# A three-helix minibinder on the helical face of a DUF4242 protein

## The starting design and how it sits

The target is a DUF4242 domain-containing protein from Pseudomonadota; the sequence used here may be one domain of it.

Target sequence: MNNYIVTHTFKSKEAKEAFAKAGEGISEEEQIQSMTGENAACQMSWETPGDSLTMFCYWKAKSPDDVNTMLADYNEFFEPHQFELTNEPIKFTA

The binder is a minibinder of 63 residues.

Starting design: QKRRPLSKEEVLEAARFYVRVMEGRPDLTEEELERVEEIAEKKKVATHFEAMKIAREVAREAQ

Folding the sequences together gives this model.
Amino acid sequence: MNNYIVTHTFKSKEAKEAFAKAGEGISEEEQIQSMTGENAACQMSWETPGDSLTMFCYWKAKSPDDVNTMLADYNEFFEPHQFELTNEPIKFTA
Amino acid sequence: QKRRPLSKEEVLEAARFYVRVMEGRPDLTEEELERVEEIAEKKKVATHFEAMKIAREVAREAQ
Repeated sequence: MNNYIVTHTFKSKEAKEAFAKAGEGISEEEQIQSMTGENAACQMSWETPGDSLTMFCYWKAKSPDDVNTMLADYNEFFEPHQFELTNEPIKFTA
Repeated sequence: QKRRPLSKEEVLEAARFYVRVMEGRPDLTEEELERVEEIAEKKKVATHFEAMKIAREVAREAQ
């Protein structure tokens, strides 16, 4: 498993709205399950407020293709995802 | 916690929204709306995401 910081860029404000609409009524537990698999598992996600078109995610995955496969149903909302291979995160919390 | 199926109105709203924003179409045809509703009812669709996927499928079957 490798570590990736993944930048998801919505195609448009309308696509961002469609993505939010698609998620209405889906529980946190369901979302976690859908983003957790043998080949890729989302560890953390940052949505951006307002008119910003970006989301940032930390993934553990075997490859970028495995992340794209996990997100197959969602990929229409986004431009091609950008992947940055990283080392293990350093957490600065008390 | 089990989710209730979406109403007819909620299904069609999600479907129209999807084709407008993602397919660049102002609306679905009456035949397409009937087909979306039929599929959604048979599947007891409970999320807007499911309704959007049905709309995508139906819109792409139309030539």

Every structure and every binding outcome described here is computed; none has been measured.

The modelled site on the target is mostly helical. One stretch runs from Glu14 to Ala22, a short loop follows at Glu24 to Ile26, Glu30 lies just beyond, and a second helical stretch spans Asp73 to Phe77. The surface mixes two characters. Ala15, Ala18, Ala22, Tyr74 and Phe77 offer small or aromatic apolar ground, while Glu14, Glu17, Glu30, Asp73 and Glu76 make much of the rest acidic. Lys21 is a basic residue in the middle of this.

The binder meets the site with helix 1, helix 3 and a little of its loops. From helix 1, Phe17 lies against the target's Glu17, Ala18 and Lys21, Tyr18 hydrogen-bonds to Glu76, and Met22 rests on Ala15, Ala18 and Phe77. From helix 3, His48 touches Lys21, Phe49 covers Ala22, Asp73 and Tyr74 and pairs backbone to backbone with Ala22, and Met52 sits on Lys21 and Ala22. Lys53 and Arg56 form salt bridges with Asp73 and Glu76. In the loops, Thr47 contacts Ile26, and Arg3 reaches the backbone of Gly25 and the side chain of Glu30.

Each step below is compared with the parent, meaning the best design up to that point.

## Position 48, at the start of helix 3

The first step is the substitution His48 to Asn. Against the target, the Asn48 form is predicted to perform better than the parent, so it becomes the new parent. In the starting design, the binder's His48 only rests against the target's Lys21. Asn48 keeps that contact, extends it to Ala22, and adds a hydrogen bond from its side chain to the backbone of Lys21. A plausible reading is that a small polar side chain suits this spot because it can satisfy the target's backbone while staying compact.

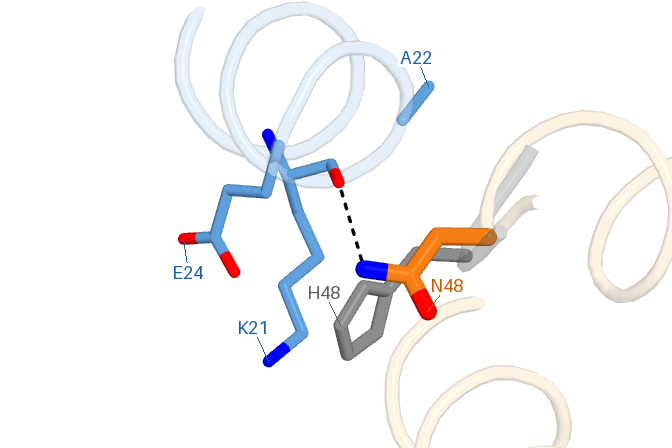
Close-up of His48 to Asn, with the old side chain in gray, the new one in orange and the target's Lys21, Ala22 and Glu24 in blue. Only one of the repeated predictions is pictured each time, with dashes for its possible hydrogen bonds; the discussion ignores those that don't recur across predictions.

## Position 22, on helix 1

The next step takes Met22 to Leu, on helix 1. The Leu22 form of the binder is predicted to grip the target far less tightly, and Met22 stays. The contacts give no explanation: Met22 and Leu22 both rest on the target's Ala15, Ala18 and Phe77. Both side chains are apolar, so the loss cannot be put down to polarity. It may reflect the difference in shape between a flexible, unbranched chain and a branched one, but the model does not show this directly.

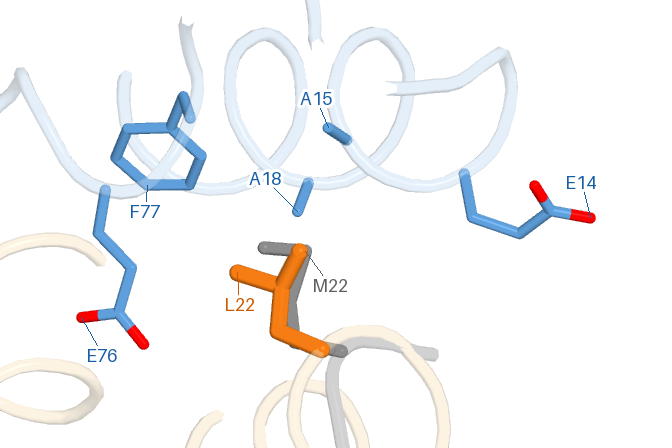
Close-up of Met22 to Leu, with the target's Glu14, Ala15, Ala18, Glu76 and Phe77.

The same position is then changed from Met22 to Tyr. With Tyr22 in place, the binder appears in the predictions to underperform the parent, and the substitution is not kept. Tyr22 holds all of methionine's contacts, adds Glu76, and hydrogen-bonds to that residue's backbone. Around it, the binder's Met52 gains Ala18, while Phe17 loses Ala18 and Tyr18 loses its packing against Glu76. The larger aromatic ring perhaps gains its own contacts at the expense of its neighbours on helix 1.

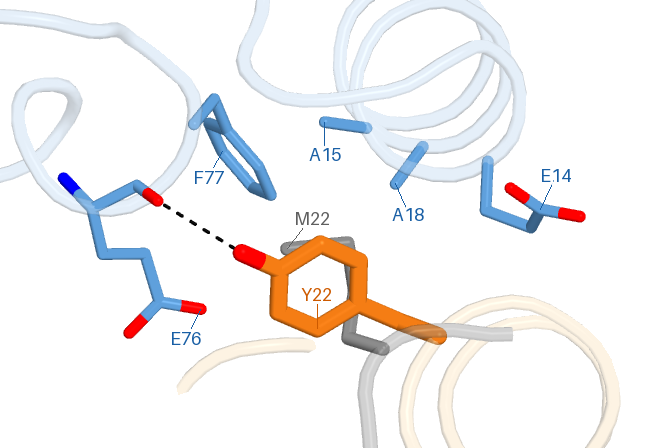
Close-up of Met22 to Tyr, with the target's Glu14, Ala15, Ala18, Glu76 and Phe77.

## Around the target's Lys21

Attention returns to helix 3 with the substitution Asn48 to Glu. Put briefly, Asn48 to Glu against the parent is predicted to be far worse, and Asn48 remains. Glu48 does form a salt bridge with the target's Lys21, but it gives up the hydrogen bond to that residue's backbone and the contact with Ala22. It also brings its negative charge close to the target's Glu24. Elsewhere, the binder's Glu13 loses its own salt bridge with Lys21, Thr47 leaves Ile26, and Phe49 loses its backbone pairing with Ala22. One likely cause is charge: a second acid competes for a lysine already paired with Glu13, and sits near an acidic neighbour.

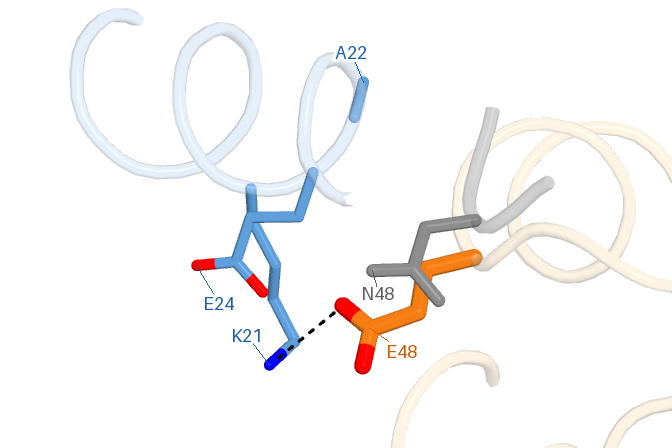
Close-up of Asn48 to Glu, with the target's Lys21, Ala22 and Glu24.

Glu13 itself, on helix 1, is next changed to Gln. The Gln13 variant is predicted to show weaker binding than the parent, and Glu13 is retained. In the parent, Glu13 forms a salt bridge with the target's Lys21; Gln13 has no lasting contact with the target. Glutamine is close to glutamate in size but carries no charge, so the missing attraction to lysine is the probable reason for the predicted loss.

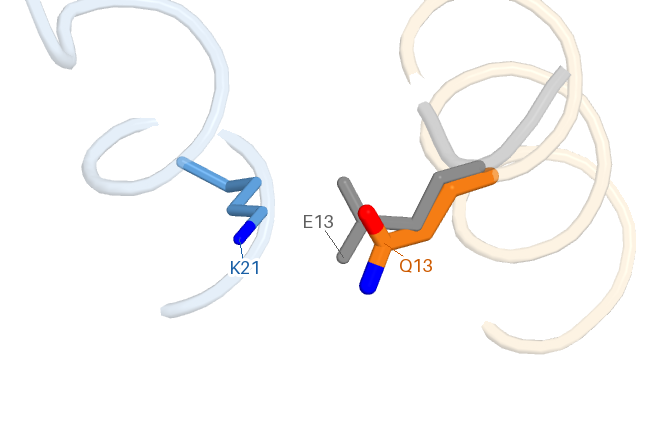
Close-up of Glu13 to Gln, with the target's Lys21.

On helix 3, the substitution Met52 to Ser follows. Provided Ser52 is present, the binder's hold on the target is predicted to loosen greatly, so the parent is unchanged. Met52 lies across the target's Lys21 and Ala22. With serine there, the model no longer settles on a trustworthy placement of the binder, and the new contacts cannot be read. Serine is smaller and more polar than methionine, and the loss of apolar bulk probably matters.

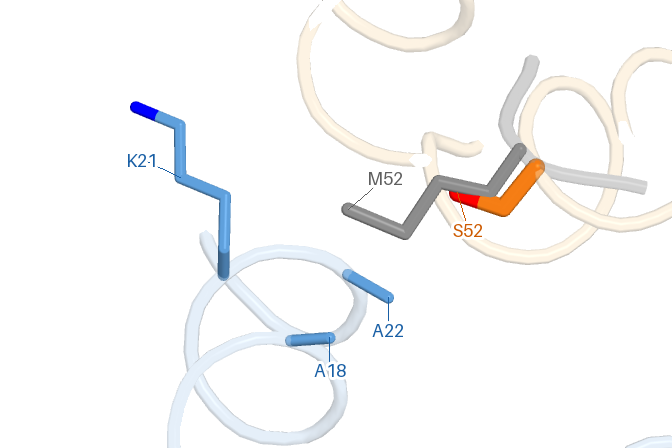
Close-up of Met52 to Ser, with the target's Ala18, Lys21 and Ala22.

## Between the two helices

On helix 1, Val21 is changed to Thr. Against the target, the Thr21 form is predicted to perform better than the parent, and it is carried forward, so the parent now holds both Asn48 and Thr21. The recorded contact is the same before and after: each side chain rests against the target's Glu14. Threonine is about the size of valine but has a hydroxyl group, and that polarity may be more at ease beside an acidic residue. No new hydrogen bond appears, so this remains a tentative explanation.

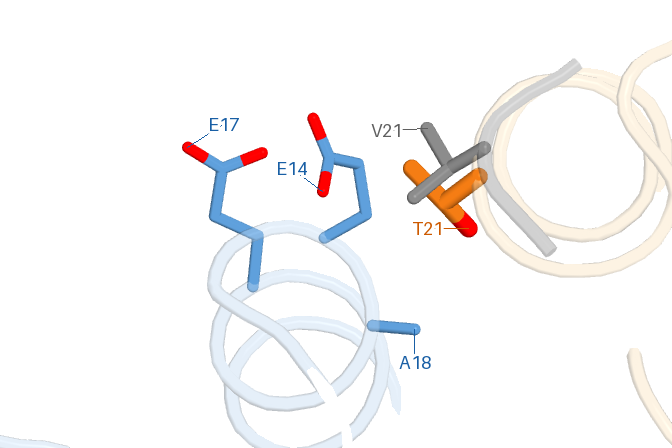
Close-up of Val21 to Thr, with the target's Glu14, Glu17 and Ala18.

Position 52 on helix 3 is revisited with Met52 to Trp. The Trp52 form is predicted to grip the target far less tightly than the parent, and Met52 stays. As with serine, the binder's placement becomes too uncertain for contacts to be compared with methionine's hold on Lys21 and Ala22. Tryptophan is much bulkier than methionine and may simply be too large here. Taken with the serine result, this suggests that the position is sensitive to size in both directions.

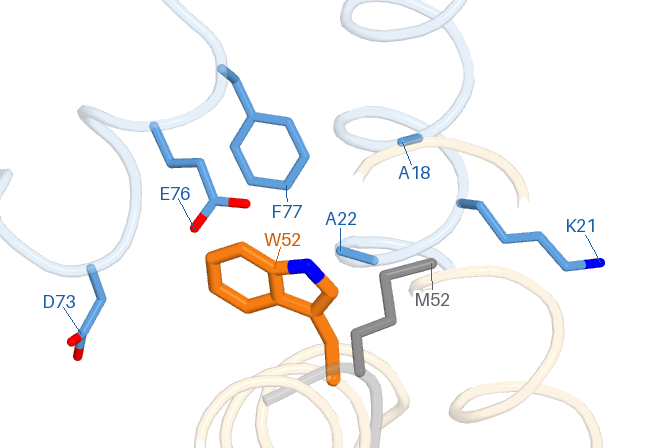
Close-up of Met52 to Trp, with the target's Ala18, Lys21, Ala22, Asp73, Glu76 and Phe77.

Back on helix 1, Phe17 becomes Tyr. With Tyr17 in place, the binder appears, by prediction, to underperform the parent, and Phe17 is kept. Phe17 touches the target's Glu17, Ala18 and Lys21; Tyr17 keeps the last two and loses Glu17. The added hydroxyl makes the ring more polar without earning any recorded hydrogen bond, which could account for the poorer prediction.

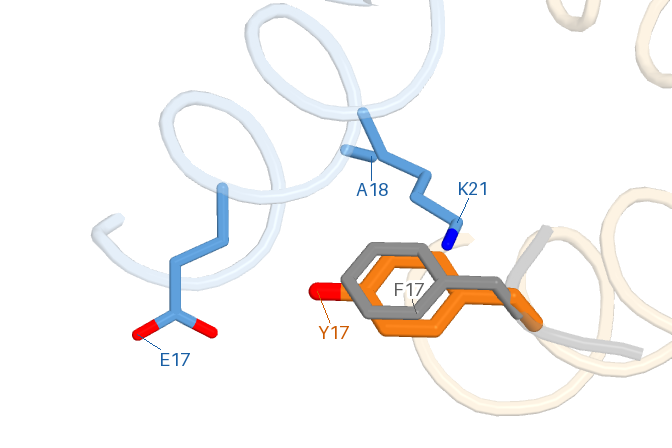
Close-up of Phe17 to Tyr, with the target's Glu17, Ala18 and Lys21.

The neighbouring residue is then changed, Tyr18 to Val. In short, Tyr18 to Val against the parent is predicted to be worse, and Tyr18 remains. Tyr18 both hydrogen-bonds to the target's Glu76 and lies against it, whereas Val18 makes no lasting contact. The binder's Arg60 picks up a salt bridge with Glu76, yet the predicted outcome is still a loss. Valine is smaller and cannot hydrogen-bond through its side chain, so it probably cannot replace what tyrosine offers this acid.

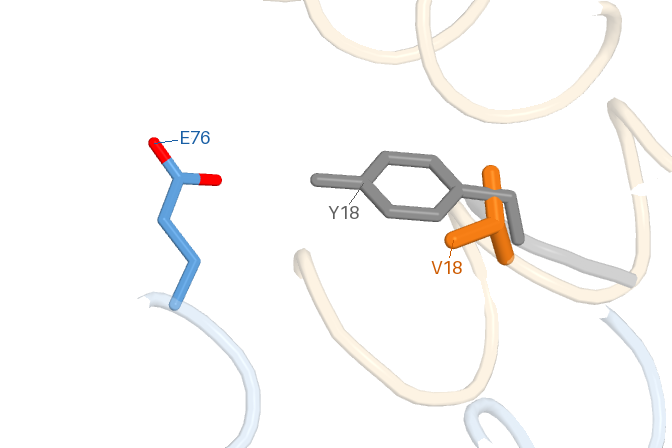
Close-up of Tyr18 to Val, with the target's Glu76.

## Helix 3 and the N-terminal loop

At the start of helix 3, Asn48 is changed to His, the residue of the starting design, now alongside Thr21. The His48 variant is predicted to show weaker binding than the parent, so Asn48 stays. Asn48 hydrogen-bonds to the backbone of the target's Lys21 and touches Ala22; His48 loses both and leans on Glu24 instead. The binder's Met52 gains a contact with Ala18, without rescuing the prediction. This agrees with the first step, and the lost hydrogen bond is again the likeliest reason.

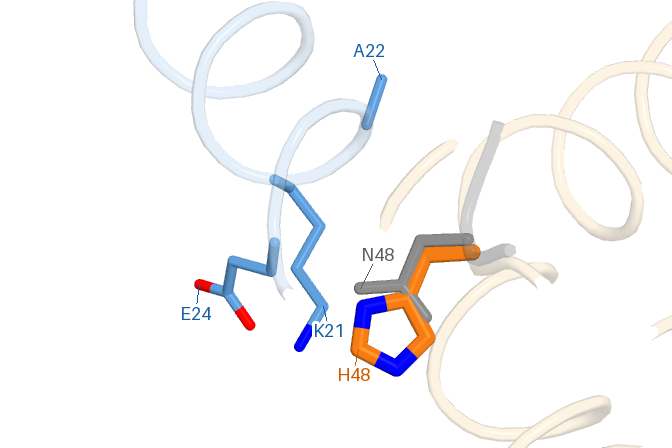
Close-up of Asn48 to His, with the target's Lys21, Ala22 and Glu24.

Further along the same helix, Lys53 becomes Glu, a full reversal of charge. Provided Glu53 is present, the binder's hold on the target is predicted to stay about the same, and the parent keeps Lys53. Lys53 forms a salt bridge with the target's Asp73, while Glu53 places a like charge near it. On charge alone a loss would be expected, so the contacts do not explain the result. The salt bridge perhaps contributes little to the predicted binding.

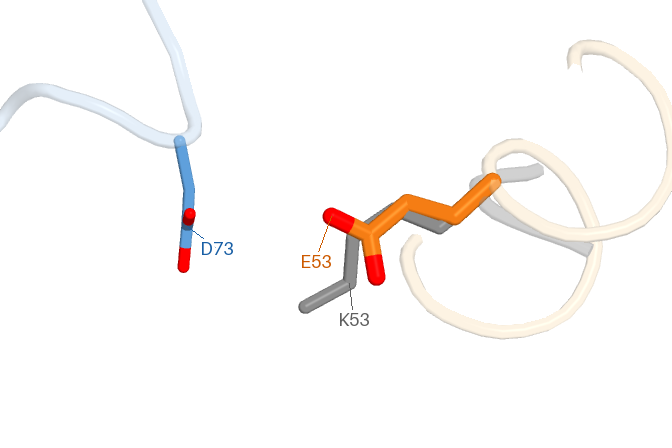
Close-up of Lys53 to Glu, with the target's Asp73.

In the N-terminal loop, Arg3 is changed to Lys. Against the target, the Lys3 form is predicted to perform on a par with the parent, and Arg3 is retained. Arg3 hydrogen-bonds to the backbone of the target's Gly25 and pairs with Glu30. Lys3 keeps the positive charge but has no lasting contact with the target. That these interactions can vanish at no visible cost suggests that they add little to the prediction.

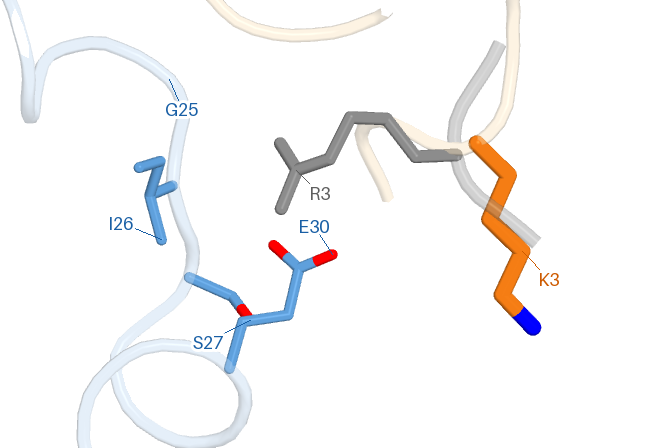
Close-up of Arg3 to Lys, with the target's Gly25, Ile26, Ser27 and Glu30.

The same residue is next taken from Arg3 to Glu. The Glu3 form of the binder is predicted to grip the target about as tightly as the parent does, and again Arg3 stays. Glu3, like Lys3, leaves Gly25 and Glu30 without a lasting partner. Even reversing the charge in front of an acidic residue makes no clear difference, which supports the view that this loop position has little influence.

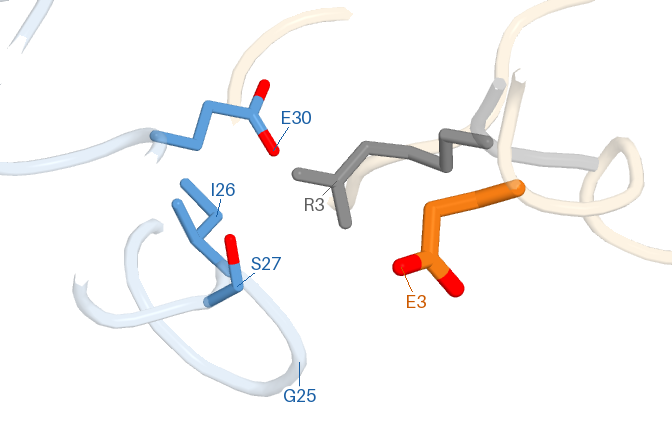
Close-up of Arg3 to Glu, with the target's Gly25, Ile26, Ser27 and Glu30.

## Helix 1, the chain start and helix 3

Position 21 on helix 1 is tested again with Thr21 to Phe. With Phe21 in place, the binder appears to underperform the parent in the predictions, and Thr21 is kept. Thr21 touches the target's Glu14; Phe21 touches both Glu14 and Glu17. The extra contact is with an acid, and a large apolar ring is a poor chemical match for two carboxylates, which may be why more contact does not bring a better prediction.

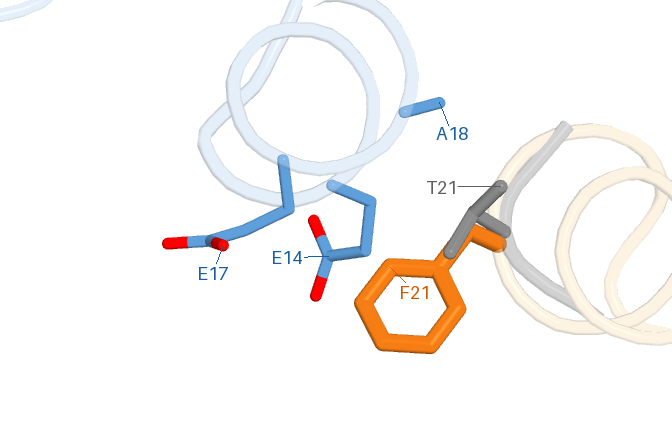
Close-up of Thr21 to Phe, with the target's Glu14, Glu17 and Ala18.

At the very start of the chain, Gln1 is changed to His. Summed up, Gln1 to His against the parent is predicted to be equivalent, and Gln1 remains. Neither side chain holds a lasting contact with the target, so an unchanged prediction is unsurprising.

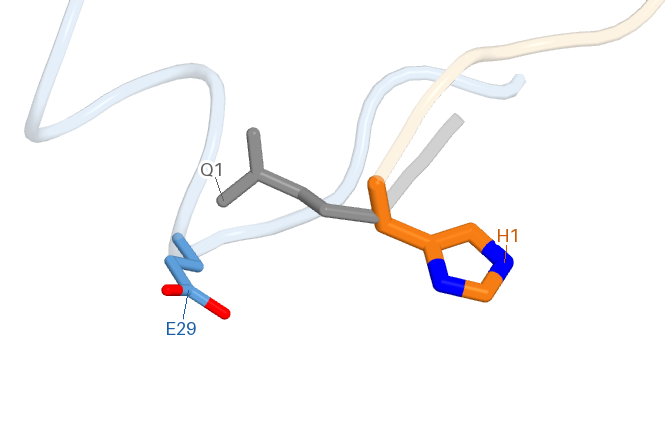
Close-up of Gln1 to His, with the target's Glu29.

On helix 3, Phe49 is changed to Leu. The Leu49 variant is predicted to show stronger binding than the parent, and it is carried forward with Asn48 and Thr21. Phe49 covers the target's Ala22, Asp73, Tyr74 and Phe77 and pairs backbone to backbone with Ala22. Leu49 covers the same four residues, but the backbone pairing is no longer recorded. The contacts therefore do not account for the gain. Leucine is smaller yet still apolar, and may fit this mixed surface more easily.

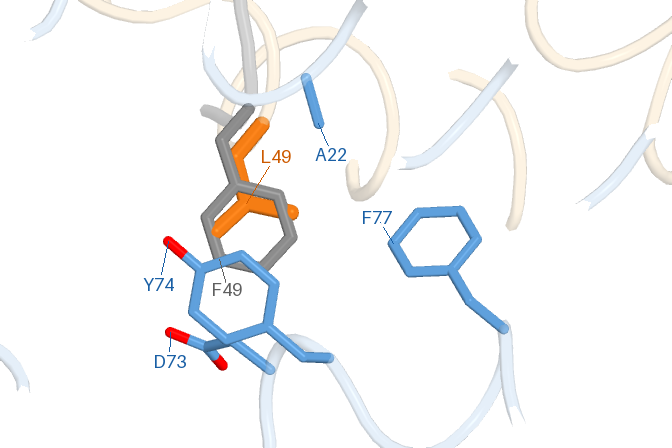
Close-up of Phe49 to Leu, with the target's Ala22, Asp73, Tyr74 and Phe77.

Farther along helix 3, Ala59 becomes Val. Provided Val59 is present, the binder's hold on the target is predicted to remain about the same, and Ala59 stays in the parent. Neither residue has a lasting contact with the target, so a slightly larger apolar side chain here has nothing obvious to act on.

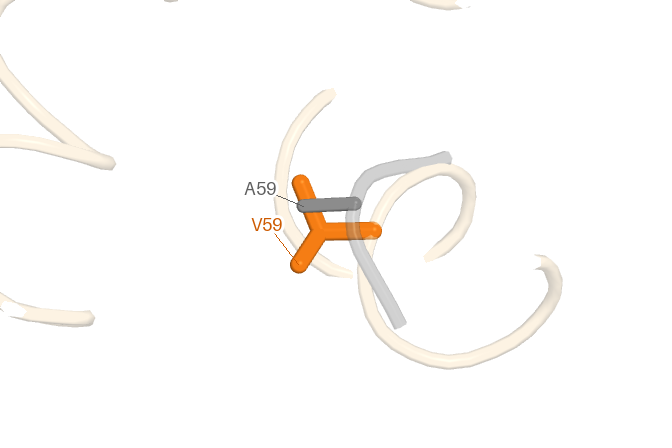
Close-up of Ala59 to Val, where no target residue is close enough to be drawn.

## The final design

The best design overall combines His48 to Asn, Val21 to Thr and Phe49 to Leu, and is predicted to bind far better than the starting design.

Final design: QKRRPLSKEEVLEAARFYVRTMEGRPDLTEEELERVEEIAEKKKVATNLEAMKIAREVAREAQ

Its modelled interface is confident. Asn48 holds the backbone of the target's Lys21 and Glu13 pairs with its side chain, while Met22, Leu49 and Met52 cover the apolar ground.

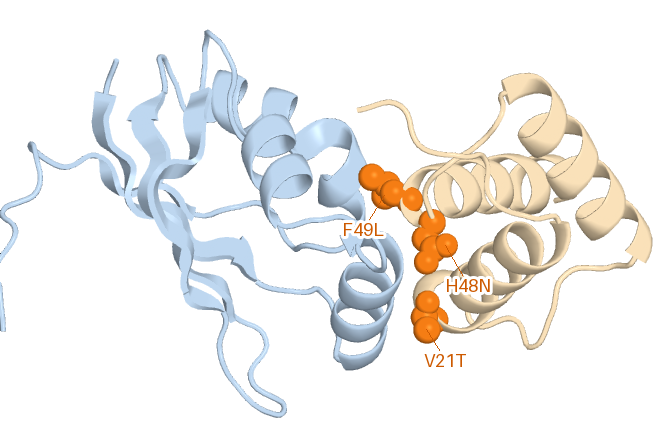
The whole final complex, with the target in pale blue, the binder in pale orange, and the side chains that differ from the starting design as orange spheres.

## What this target wants from a binder

The predictions favor a binder whose two helices cover the target's alanines and aromatic residues with apolar side chains of the right size. Position 22 calls for methionine, since both leucine and tyrosine are predicted to weaken binding, although leucine keeps every contact. Position 52 also favors methionine: serine and tryptophan, one smaller and one larger, both bring a large predicted loss. At position 49, leucine is preferred to phenylalanine for reasons the contacts leave open. At position 17, phenylalanine is preferred to tyrosine.

Around the target's Lys21, the predictions favor dividing the work. Glutamate at position 13 supplies the charge, and asparagine at position 48 reaches the backbone. A second acid at position 48 is best avoided, and histidine there is predicted to be weaker than asparagine. Facing the target's Glu76, tyrosine at position 18 is worth keeping over valine. Beside Glu14, a small polar threonine at position 21 is favored over both valine and the bulkier phenylalanine.

Not every visible contact carries weight. Arg3 and Lys53 both form salt bridges, yet replacing either, even with an opposite charge, leaves the prediction about the same. Positions 1 and 59, which do not touch the target, also tolerate the single changes tried there. The broader lesson is that counting contacts is not enough: Tyr22 and Phe21 gain contacts and are still predicted to weaken binding. What the predictions seem to reward is a side chain whose size and polarity suit the surface it meets.